# Reshaping a nanobody against ThiS

A glutamate on a loop of the bacterial sulfur carrier protein ThiS stands out at this binding site, where the starting nanobody meets it with a serine and a pair of arginines. Beside it lie more acidic residues and a patch of valines and isoleucines.

Target sequence: MSAFFERMRVRYGQQEYEFSERMRVRALLEKLNVLPETVVVVRNEEIVTEDDWLDVEDEVELIRVVSGGFVGV

Starting nanobody: QVQLVESGGGLVQAGGTLKLSCAASGSISVFIVMAWYRQAPGKQRELVASITIVDRTRYADSVKGRFTISKDNAENTLYLRMNSLKPEDTAVYYCKAQNFLRGPIYYYWGQGTQVTVSS

Backbone model:
Amino acid sequence: MSAFFERMRVRYGQQEYEFSERMRVRALLEKLNVLPETVVVVRNEEIVTEDDWLDVEDEVELIRVVSGGFVGV
Amino acid sequence: QVQLVESGGGLVQAGGTLKLSCAASGSISVFIVMAWYRQAPGKQRELVASITIVDRTRYADSVKGRFTISKDNAENTLYLRMNSLKPEDTAVYYCKAQNFLRGPIYYYWGQGTQVTVSS
Repeated sequence: MSAFFERMRVRYGQQEYEFSERMRVRALLEKLNVLPETVVVVRNEEIVTEDDWLDVEDEVELIRVVSGGFVGV
Repeated sequence: QVQLVESGGGLVQAGGTLKLSCAASGSISVFIVMAWYRQAPGKQRELVASITIVDRTRYADSVKGRFTISKDNAENTLYLRMNSLKPEDTAVYYCKAQNFLRGPIYYYWGQGTQVTVSS
């Protein structure tokens, strides 16, 4: 049985990343070279914005949006 | 102005199966996250299962392997199939849907459906 780590887990399509420190959504997007208008960020099954905090142990997913930065159109 | 209406709850014996439905009054293909929550008497509402617009699912540990979330965009309906039910699953089950339009985050709640599991 694997030990659980205190890590933020990030999924973007088929890519997966892990981080060991808290950061704002905007900082995560900078680290991944992702333009904020191209994704919606889901933290622990809730939509969050670029000013929200992401903490260790959070499950994060970036979902690519259509042109113009809107989702679901 | 989407309304969510849950159905399919009821009384069932332990070990039984129920299938909950959440019918939307509009298209569900636009929601980024849809989810089932539950609330037992005297407890906080907790996430049970979720599904995203890219069909990634997630489950609470207490229900993994027993519950399955799914959606049917053509019928605008979210489902929760519950197998091997336990008395601890007794709760009101709520449907939640979230969309992100430029500006505020929009989300909607259903009114809930009661699930009671007898021993």

That glutamate is target Glu45; numbering runs sequentially along each chain, not by an antibody scheme. All structures and outcomes here are model predictions, and none comes from an experiment. Each variant changes the baseline, meaning the best nanobody so far. Target residues are labelled as such, and all others belong to the nanobody.

## 1. p.Asn99Trp + p.Ile105Asn

In CDR3, Asn99 grazes target Ile47 and Ile105 rests against it. The variant underperforms in silico and has no reliable pose. Lost hydrophobic contact or the bulk of tryptophan could be responsible.

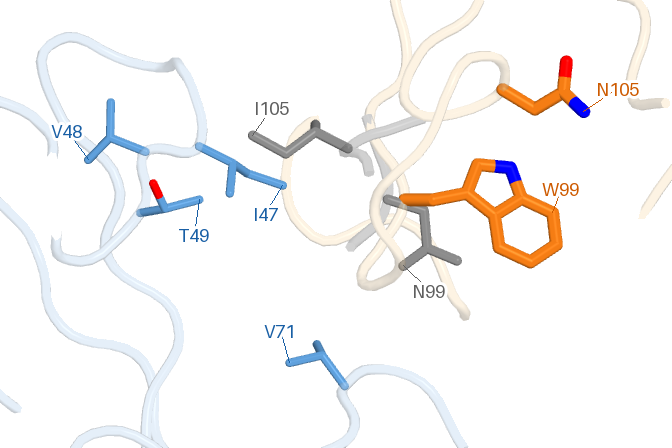
p.Ile105Asn + p.Asn99Trp overlaid on the earlier pose, with old side chains gray, new ones orange, and target Ile47, Val48, Thr49 and Val71 blue. Only one of the repeated predictions is pictured each time, with dashes for its possible hydrogen bonds; some don't hold up in repeat predictions, and the text doesn't count them.

## 2. p.Arg56Leu

Arg56 in CDR2 forms salt bridges with target Glu45 and Glu61. Replacing it is predicted to be harmful. The binding geometry becomes uncertain, probably because leucine offers nothing to either carboxylate.

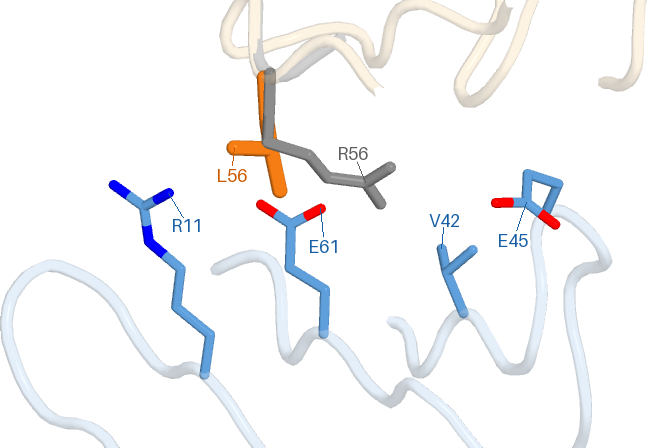
p.Arg56Leu beside target Arg11, Val42, Glu45 and Glu61.

## 3. p.Ile53Tyr + p.Arg56Tyr + p.Asn99Val + p.Ile105Leu

In CDR2, Ile53 contacts target Ile63 and Arg56 bridges the glutamates, while Asn99 and Ile105 face target Ile47. Together the changes are predicted to destabilize the complex greatly. No dependable pose emerges; losing Arg56 plausibly contributes, given variant 2.

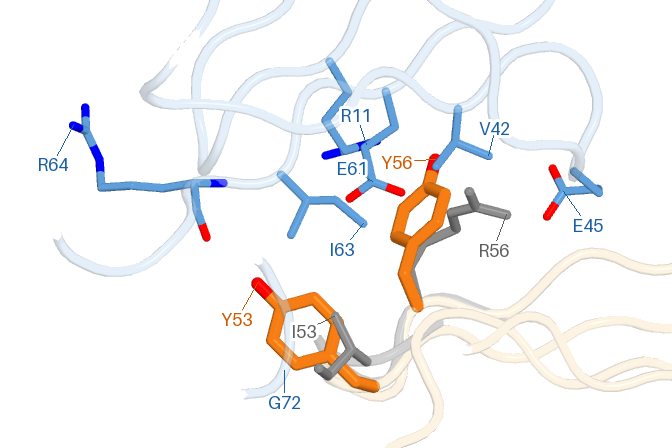
p.Ile53Tyr + p.Arg56Tyr overlaid on the earlier pose, near target Glu45, Glu61 and Ile63.

## 4. p.Thr52Trp + p.Gln98Leu + p.Phe100Tyr + p.Ile105Leu

Thr52 in CDR2 skims target Glu45, Glu61 and Ile63. In CDR3, Gln98 hydrogen-bonds to the backbone of target Glu45 and Ile47, Phe100 covers target Val40 and Ile47, and Ile105 shares the latter. This variant underperforms badly in silico and cannot be placed with confidence. Leucine cannot make glutamine's hydrogen bonds, one possible cause among several.

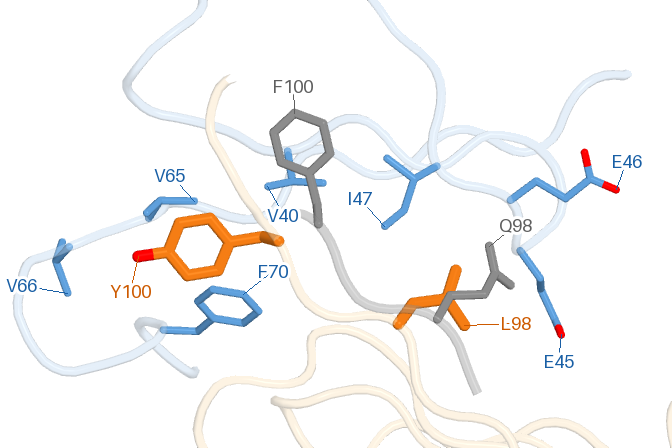
p.Phe100Tyr + p.Gln98Leu with target Val40, Glu45, Glu46 and Ile47.

## 5. p.Arg58Asn

Arg58 in CDR2 lies against target Glu45 and Glu59, forming salt bridges with both. The change is predicted to stabilize the complex and enters the baseline. Asn58 retains only the packing against target Glu45, so the contacts do not explain the gain. A modelled salt bridge is not always worth keeping.

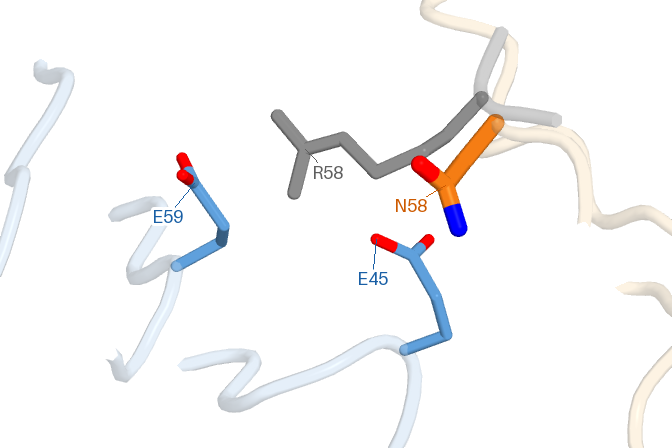
p.Arg58Asn next to target Glu45 and Glu59.

## 6. p.Leu101Val + p.Ile105Phe

Leu101 in CDR3 has no lasting target contact, whereas Ile105 now spans target Ile47, Val48 and Thr49. The pair is predicted to be very harmful, and the pose is unresolved. A phenyl ring may be too large here, though its effect is not isolated.

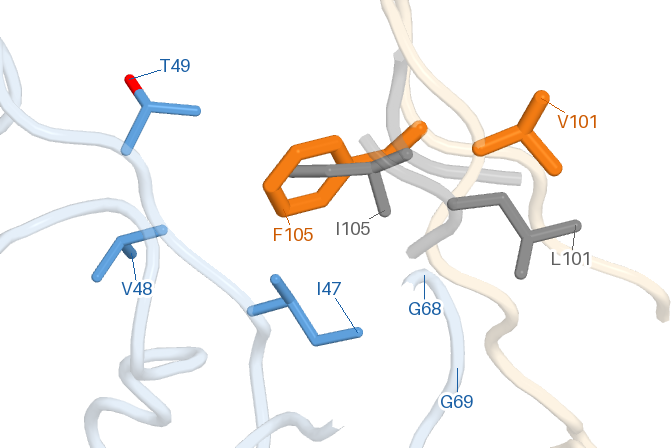
p.Ile105Phe + p.Leu101Val near target Ile47, Val48 and Thr49.

## 7. p.Asn99Thr + p.Ile105Pro

Asn99 brushes target Ile47, and Ile105 lies along target residues 47 to 49. These changes are predicted to be harmless but bring no clear gain, so the baseline stays. Thr99 keeps the light touch and Pro105 reaches target Ile47 and Thr49, suggesting that its compact ring can stand in for isoleucine.

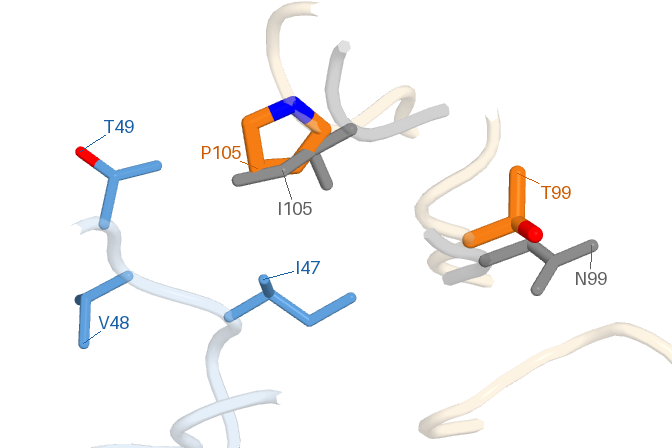
p.Ile105Pro + p.Asn99Thr against target Ile47, Val48 and Thr49.

## 8. p.Asn58Lys + p.Ile105Pro

Asn58 leans on target Glu45, and Ile105 on target residues 47 to 49. The variant outperforms the baseline in silico and replaces it. Lys58 still meets target Glu45 and Pro105 contacts target Ile47 and Thr49, while Arg56 loses its packing against target Glu61. Lysine's charge may suit the acidic surroundings, although no new salt bridge appears.

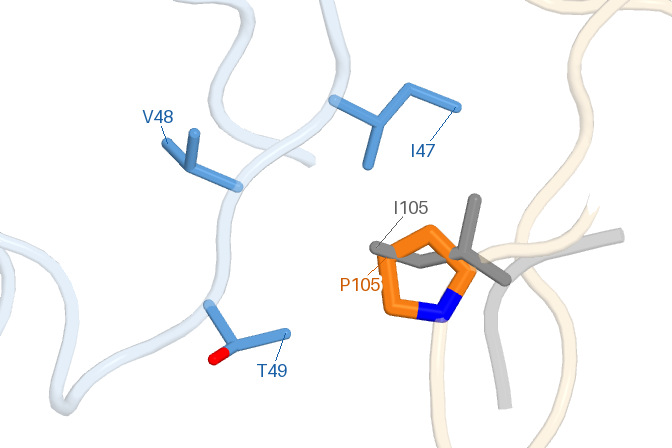
p.Ile105Pro with target Ile47, Val48 and Thr49.

## 9. p.Val33Ala + p.Ser50Lys

Val33 in CDR1 touches target Val42, and Ser50 in CDR2 hydrogen-bonds to target Glu45. The combination is predicted to destabilize the complex severely, leaving no trustworthy pose. Lysine may not fit serine's space despite its complementary charge, and alanine may leave a gap.

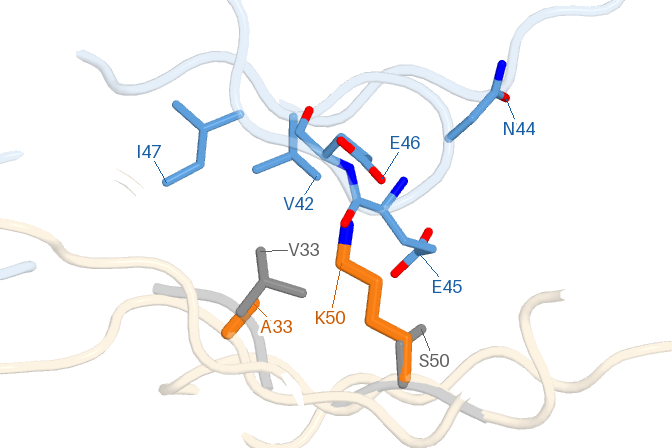
p.Val33Ala + p.Ser50Lys overlaid on the earlier pose, near target Val42, Glu45 and Ile47.

## 10. p.Ile32Met + p.Pro105Thr

Ile32 in CDR1 sits on target Ile47, and Pro105 on target Ile47 and Thr49. In silico, the variant underperforms by a wide margin. Its placement is uncertain, but either change could disturb the nonpolar fit around target Ile47.

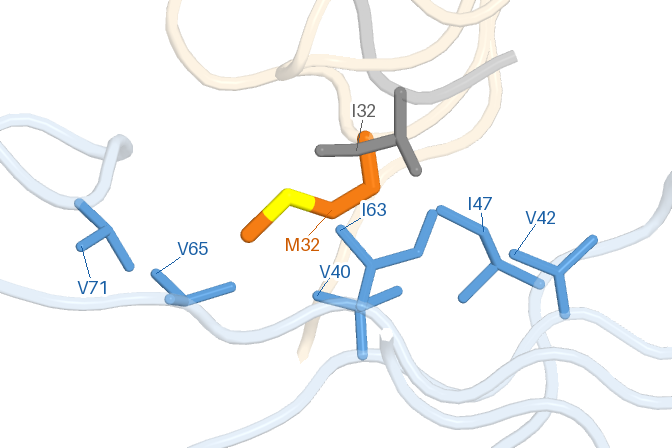
p.Ile32Met among target Val40, Val42, Ile47 and Ile63.

## 11. p.Val30Pro + p.Tyr107Arg

Val30 in CDR1 contacts target Phe70, while Tyr107 in CDR3 has no steady target partner. The changes are predicted to be helpful, and both are kept. Pro30 makes no persistent contact, but Arg107 forms a salt bridge with target Glu46 and a hydrogen bond to the backbone of target Ile47. Thr52 also settles against target Ile63, and Gln98 against target Glu46. The new polar bonds are a plausible reason, though proline may also shape CDR1.

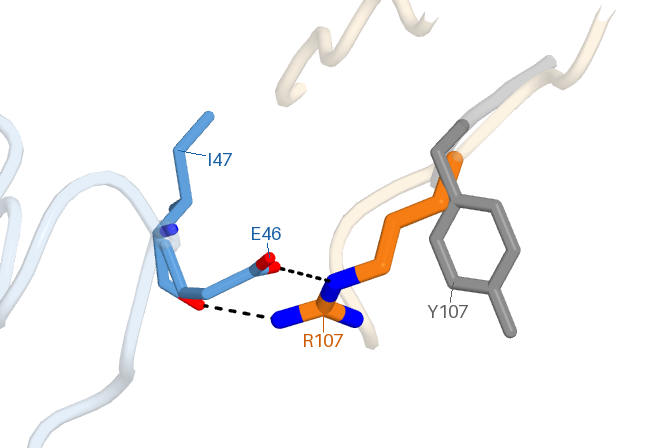
p.Tyr107Arg beside target Glu46 and Ile47.

## 12. p.Gln98Met + p.Asn99Tyr

Gln98 bonds to the backbone of target Glu45 and Ile47, and Asn99 just reaches the latter. This pair is predicted to be strongly harmful. Met98 preserves the packing without the hydrogen bonds, and Tyr99 stays peripheral. Lys58 replaces Arg56 as the salt-bridge partner of target Glu45, and framework Tyr37 loses its hydrogen bond to target Glu46. Packing seemingly cannot substitute for this polar network.

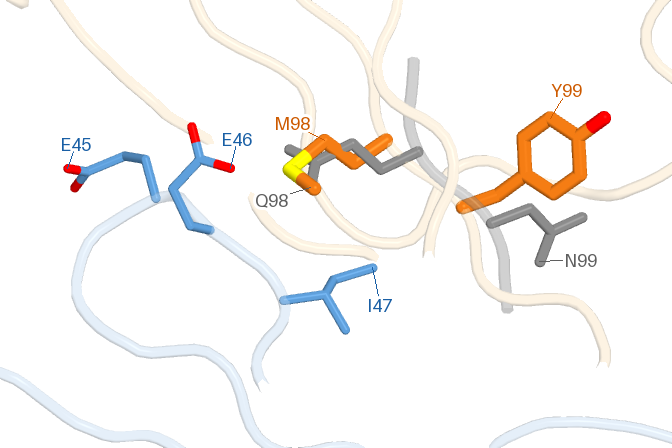
p.Gln98Met + p.Asn99Tyr along target Glu45, Glu46 and Ile47.

## 13. p.Val33Met + p.Val54Tyr

Val33 meets target Val42, and Val54 in CDR2 meets target Ile63. The variant underperforms heavily in silico. Met33 adds contact with target Glu45, while Tyr54 reaches target Val71 and bonds to the backbone of target Arg64. However, Tyr37 again loses its bond to target Glu46, and Arg56 cedes target Glu45 to Lys58. The larger side chains may gain their contacts by displacing more valuable ones.

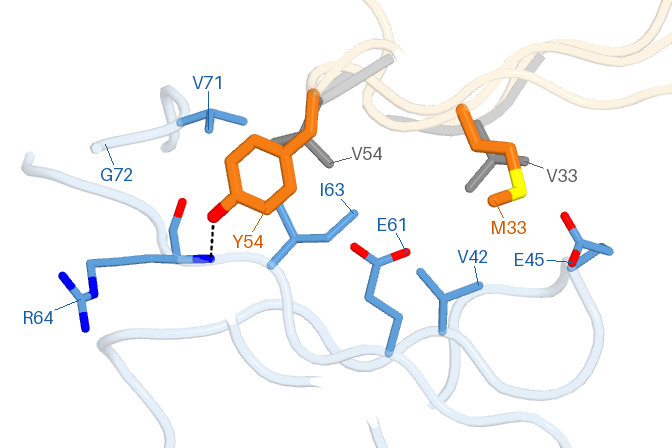
p.Val54Tyr + p.Val33Met with target Val42, Glu45, Ile63, Arg64 and Val71.

## 14. p.Ile32Pro + p.Val33Ile + p.Phe100Leu + p.Pro104Thr

Ile32 touches target Ile47, Val33 target Val42, and Phe100 target Val40 and Ile47; Pro104 in CDR3 has no regular contact. The set is predicted to stabilize the complex and is carried forward. Pro32 and Leu100 both cover target Val40 and Ile47, Ile33 shifts to target Glu45 and Ile47, and Thr104 remains unengaged. Ile53 and Val54 loosen from target Ile63. A better fit around target Ile47 may explain the gain, but no single change can take the credit.

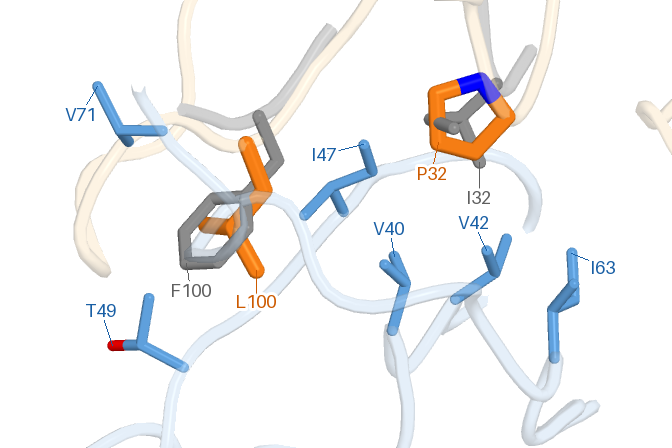
p.Ile32Pro + p.Phe100Leu near target Val40, Val42 and Ile47.

## 15. p.Pro32Met + p.Gln98Leu + p.Pro105Met + p.Arg107Asn

All the outgoing residues engage target Ile47, the prolines by packing and Gln98 and Arg107 through its backbone. Arg107 also pairs with target Glu46. Replacing them is predicted to be highly harmful. No convincing pose remains, perhaps because shape, charge and hydrogen bonding all alter at once.

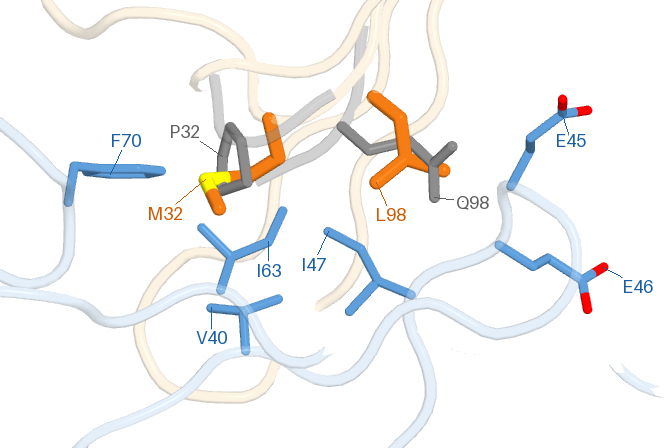
p.Pro32Met + p.Gln98Leu around target Val40, Glu45, Glu46 and Ile47.

## 16. p.Arg56Ala + p.Pro105Asn

Arg56 pairs with target Glu45 and Glu61, and Pro105 rests on target Ile47 and Thr49. The changes are predicted to destabilize the complex markedly. Ala56 only skims target Arg11 and Glu61, and Ser50 releases target Glu45. Asn105 gains a hydrogen bond to the backbone of target Ile47, apparently too little to offset the missing salt bridges.

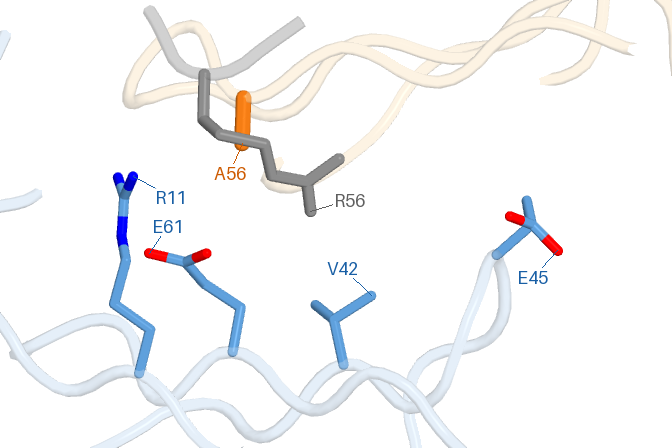
p.Arg56Ala facing target Arg11, Val42, Glu45 and Glu61.

## 17. p.Pro32Tyr + p.Ser50Ala + p.Lys58Tyr + p.Leu100Gln

Pro32 and Leu100 cover target Val40 and Ile47, while Ser50 and Lys58 contact target Glu45. The variant underperforms sharply in silico, with no settled pose. Added bulk, a lost serine hydroxyl and a polar amide on the hydrophobic patch are all possible causes.

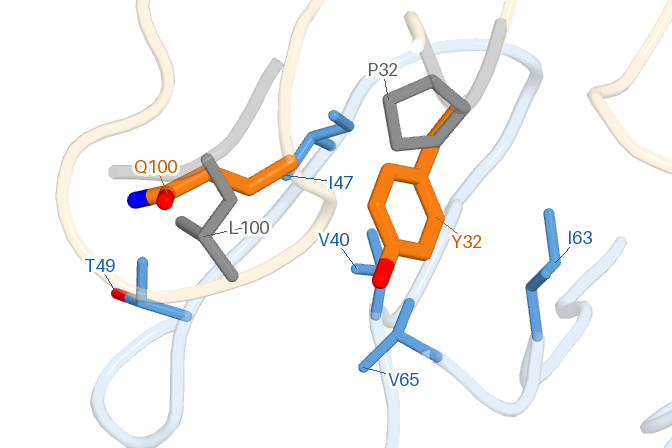
p.Pro32Tyr + p.Leu100Gln overlaid on the earlier pose, near target Val40, Ile47 and Thr49.

## 18. p.Ile53Leu + p.Arg56Asn

Ile53 now only grazes target Ile63, and Arg56 bridges target Glu45 and Glu61. The pair is predicted to be harmful. Leu53 closes on target Ile63, Asn56 hydrogen-bonds to target Glu61, and target Glu45 gains a salt bridge from Lys58 but loses Ser50. A short neutral amide probably cannot match arginine's reach and charge.

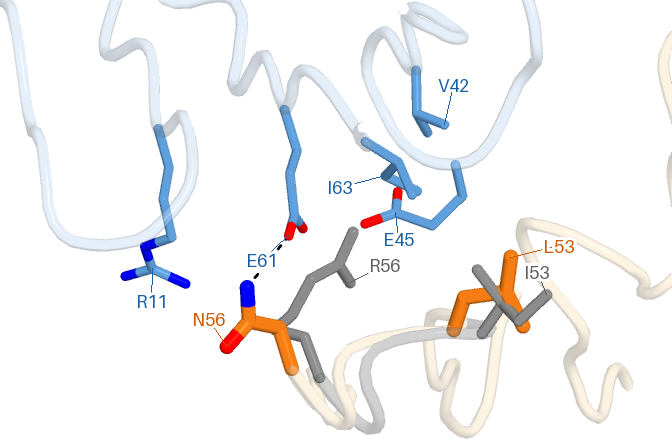
p.Arg56Asn + p.Ile53Leu beside target Glu45, Glu61 and Ile63.

## What ThiS wants from a binder

Variant 14 is the best overall and far outperforms the starting nanobody in silico. It carries p.Val30Pro + p.Ile32Pro + p.Val33Ile + p.Arg58Lys + p.Phe100Leu + p.Pro104Thr + p.Ile105Pro + p.Tyr107Arg, and its interface is predicted with confidence.

Final nanobody: QVQLVESGGGLVQAGGTLKLSCAASGSISPFPIMAWYRQAPGKQRELVASITIVDRTKYADSVKGRFTISKDNAENTLYLRMNSLKPEDTAVYYCKAQNLLRGTPYRYWGQGTQVTVSS

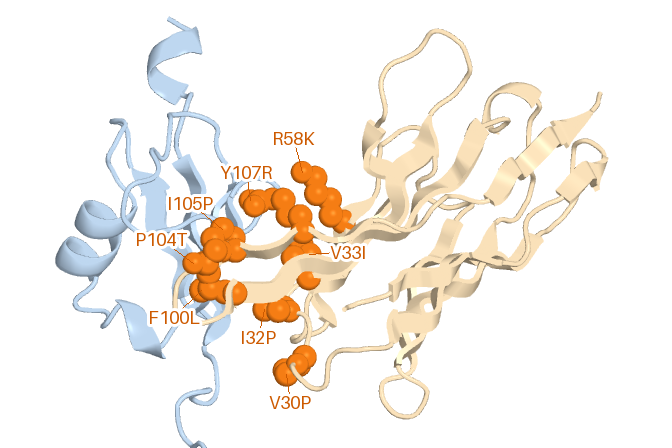
The final complex, with the target pale blue, the nanobody pale orange and side chains that differ from the start as orange spheres.

The predictions favor compact nonpolar side chains around target Ile47 and its neighbors Val40 and Thr49, supplied here by Pro32, Ile33, Leu100 and Pro105. They also favor a precise polar network: Arg56 between target Glu45 and Glu61, small Ser50 and flexible Lys58 at target Glu45, and Tyr37, Lys96 and Arg107 at target Glu46. Gln98 and Arg107 provide hydrogen bonds to the target loop's backbone.

Most changes come in groups, so individual preferences remain inferences; the clearest are that arginine earns its place at 56 and is dispensable at 58. Overall, the predictions favor avoiding neutral residues at 56, nonpolar replacements for Gln98, substitutions at Ser50, and long or bulky side chains at 32, 33 and 105.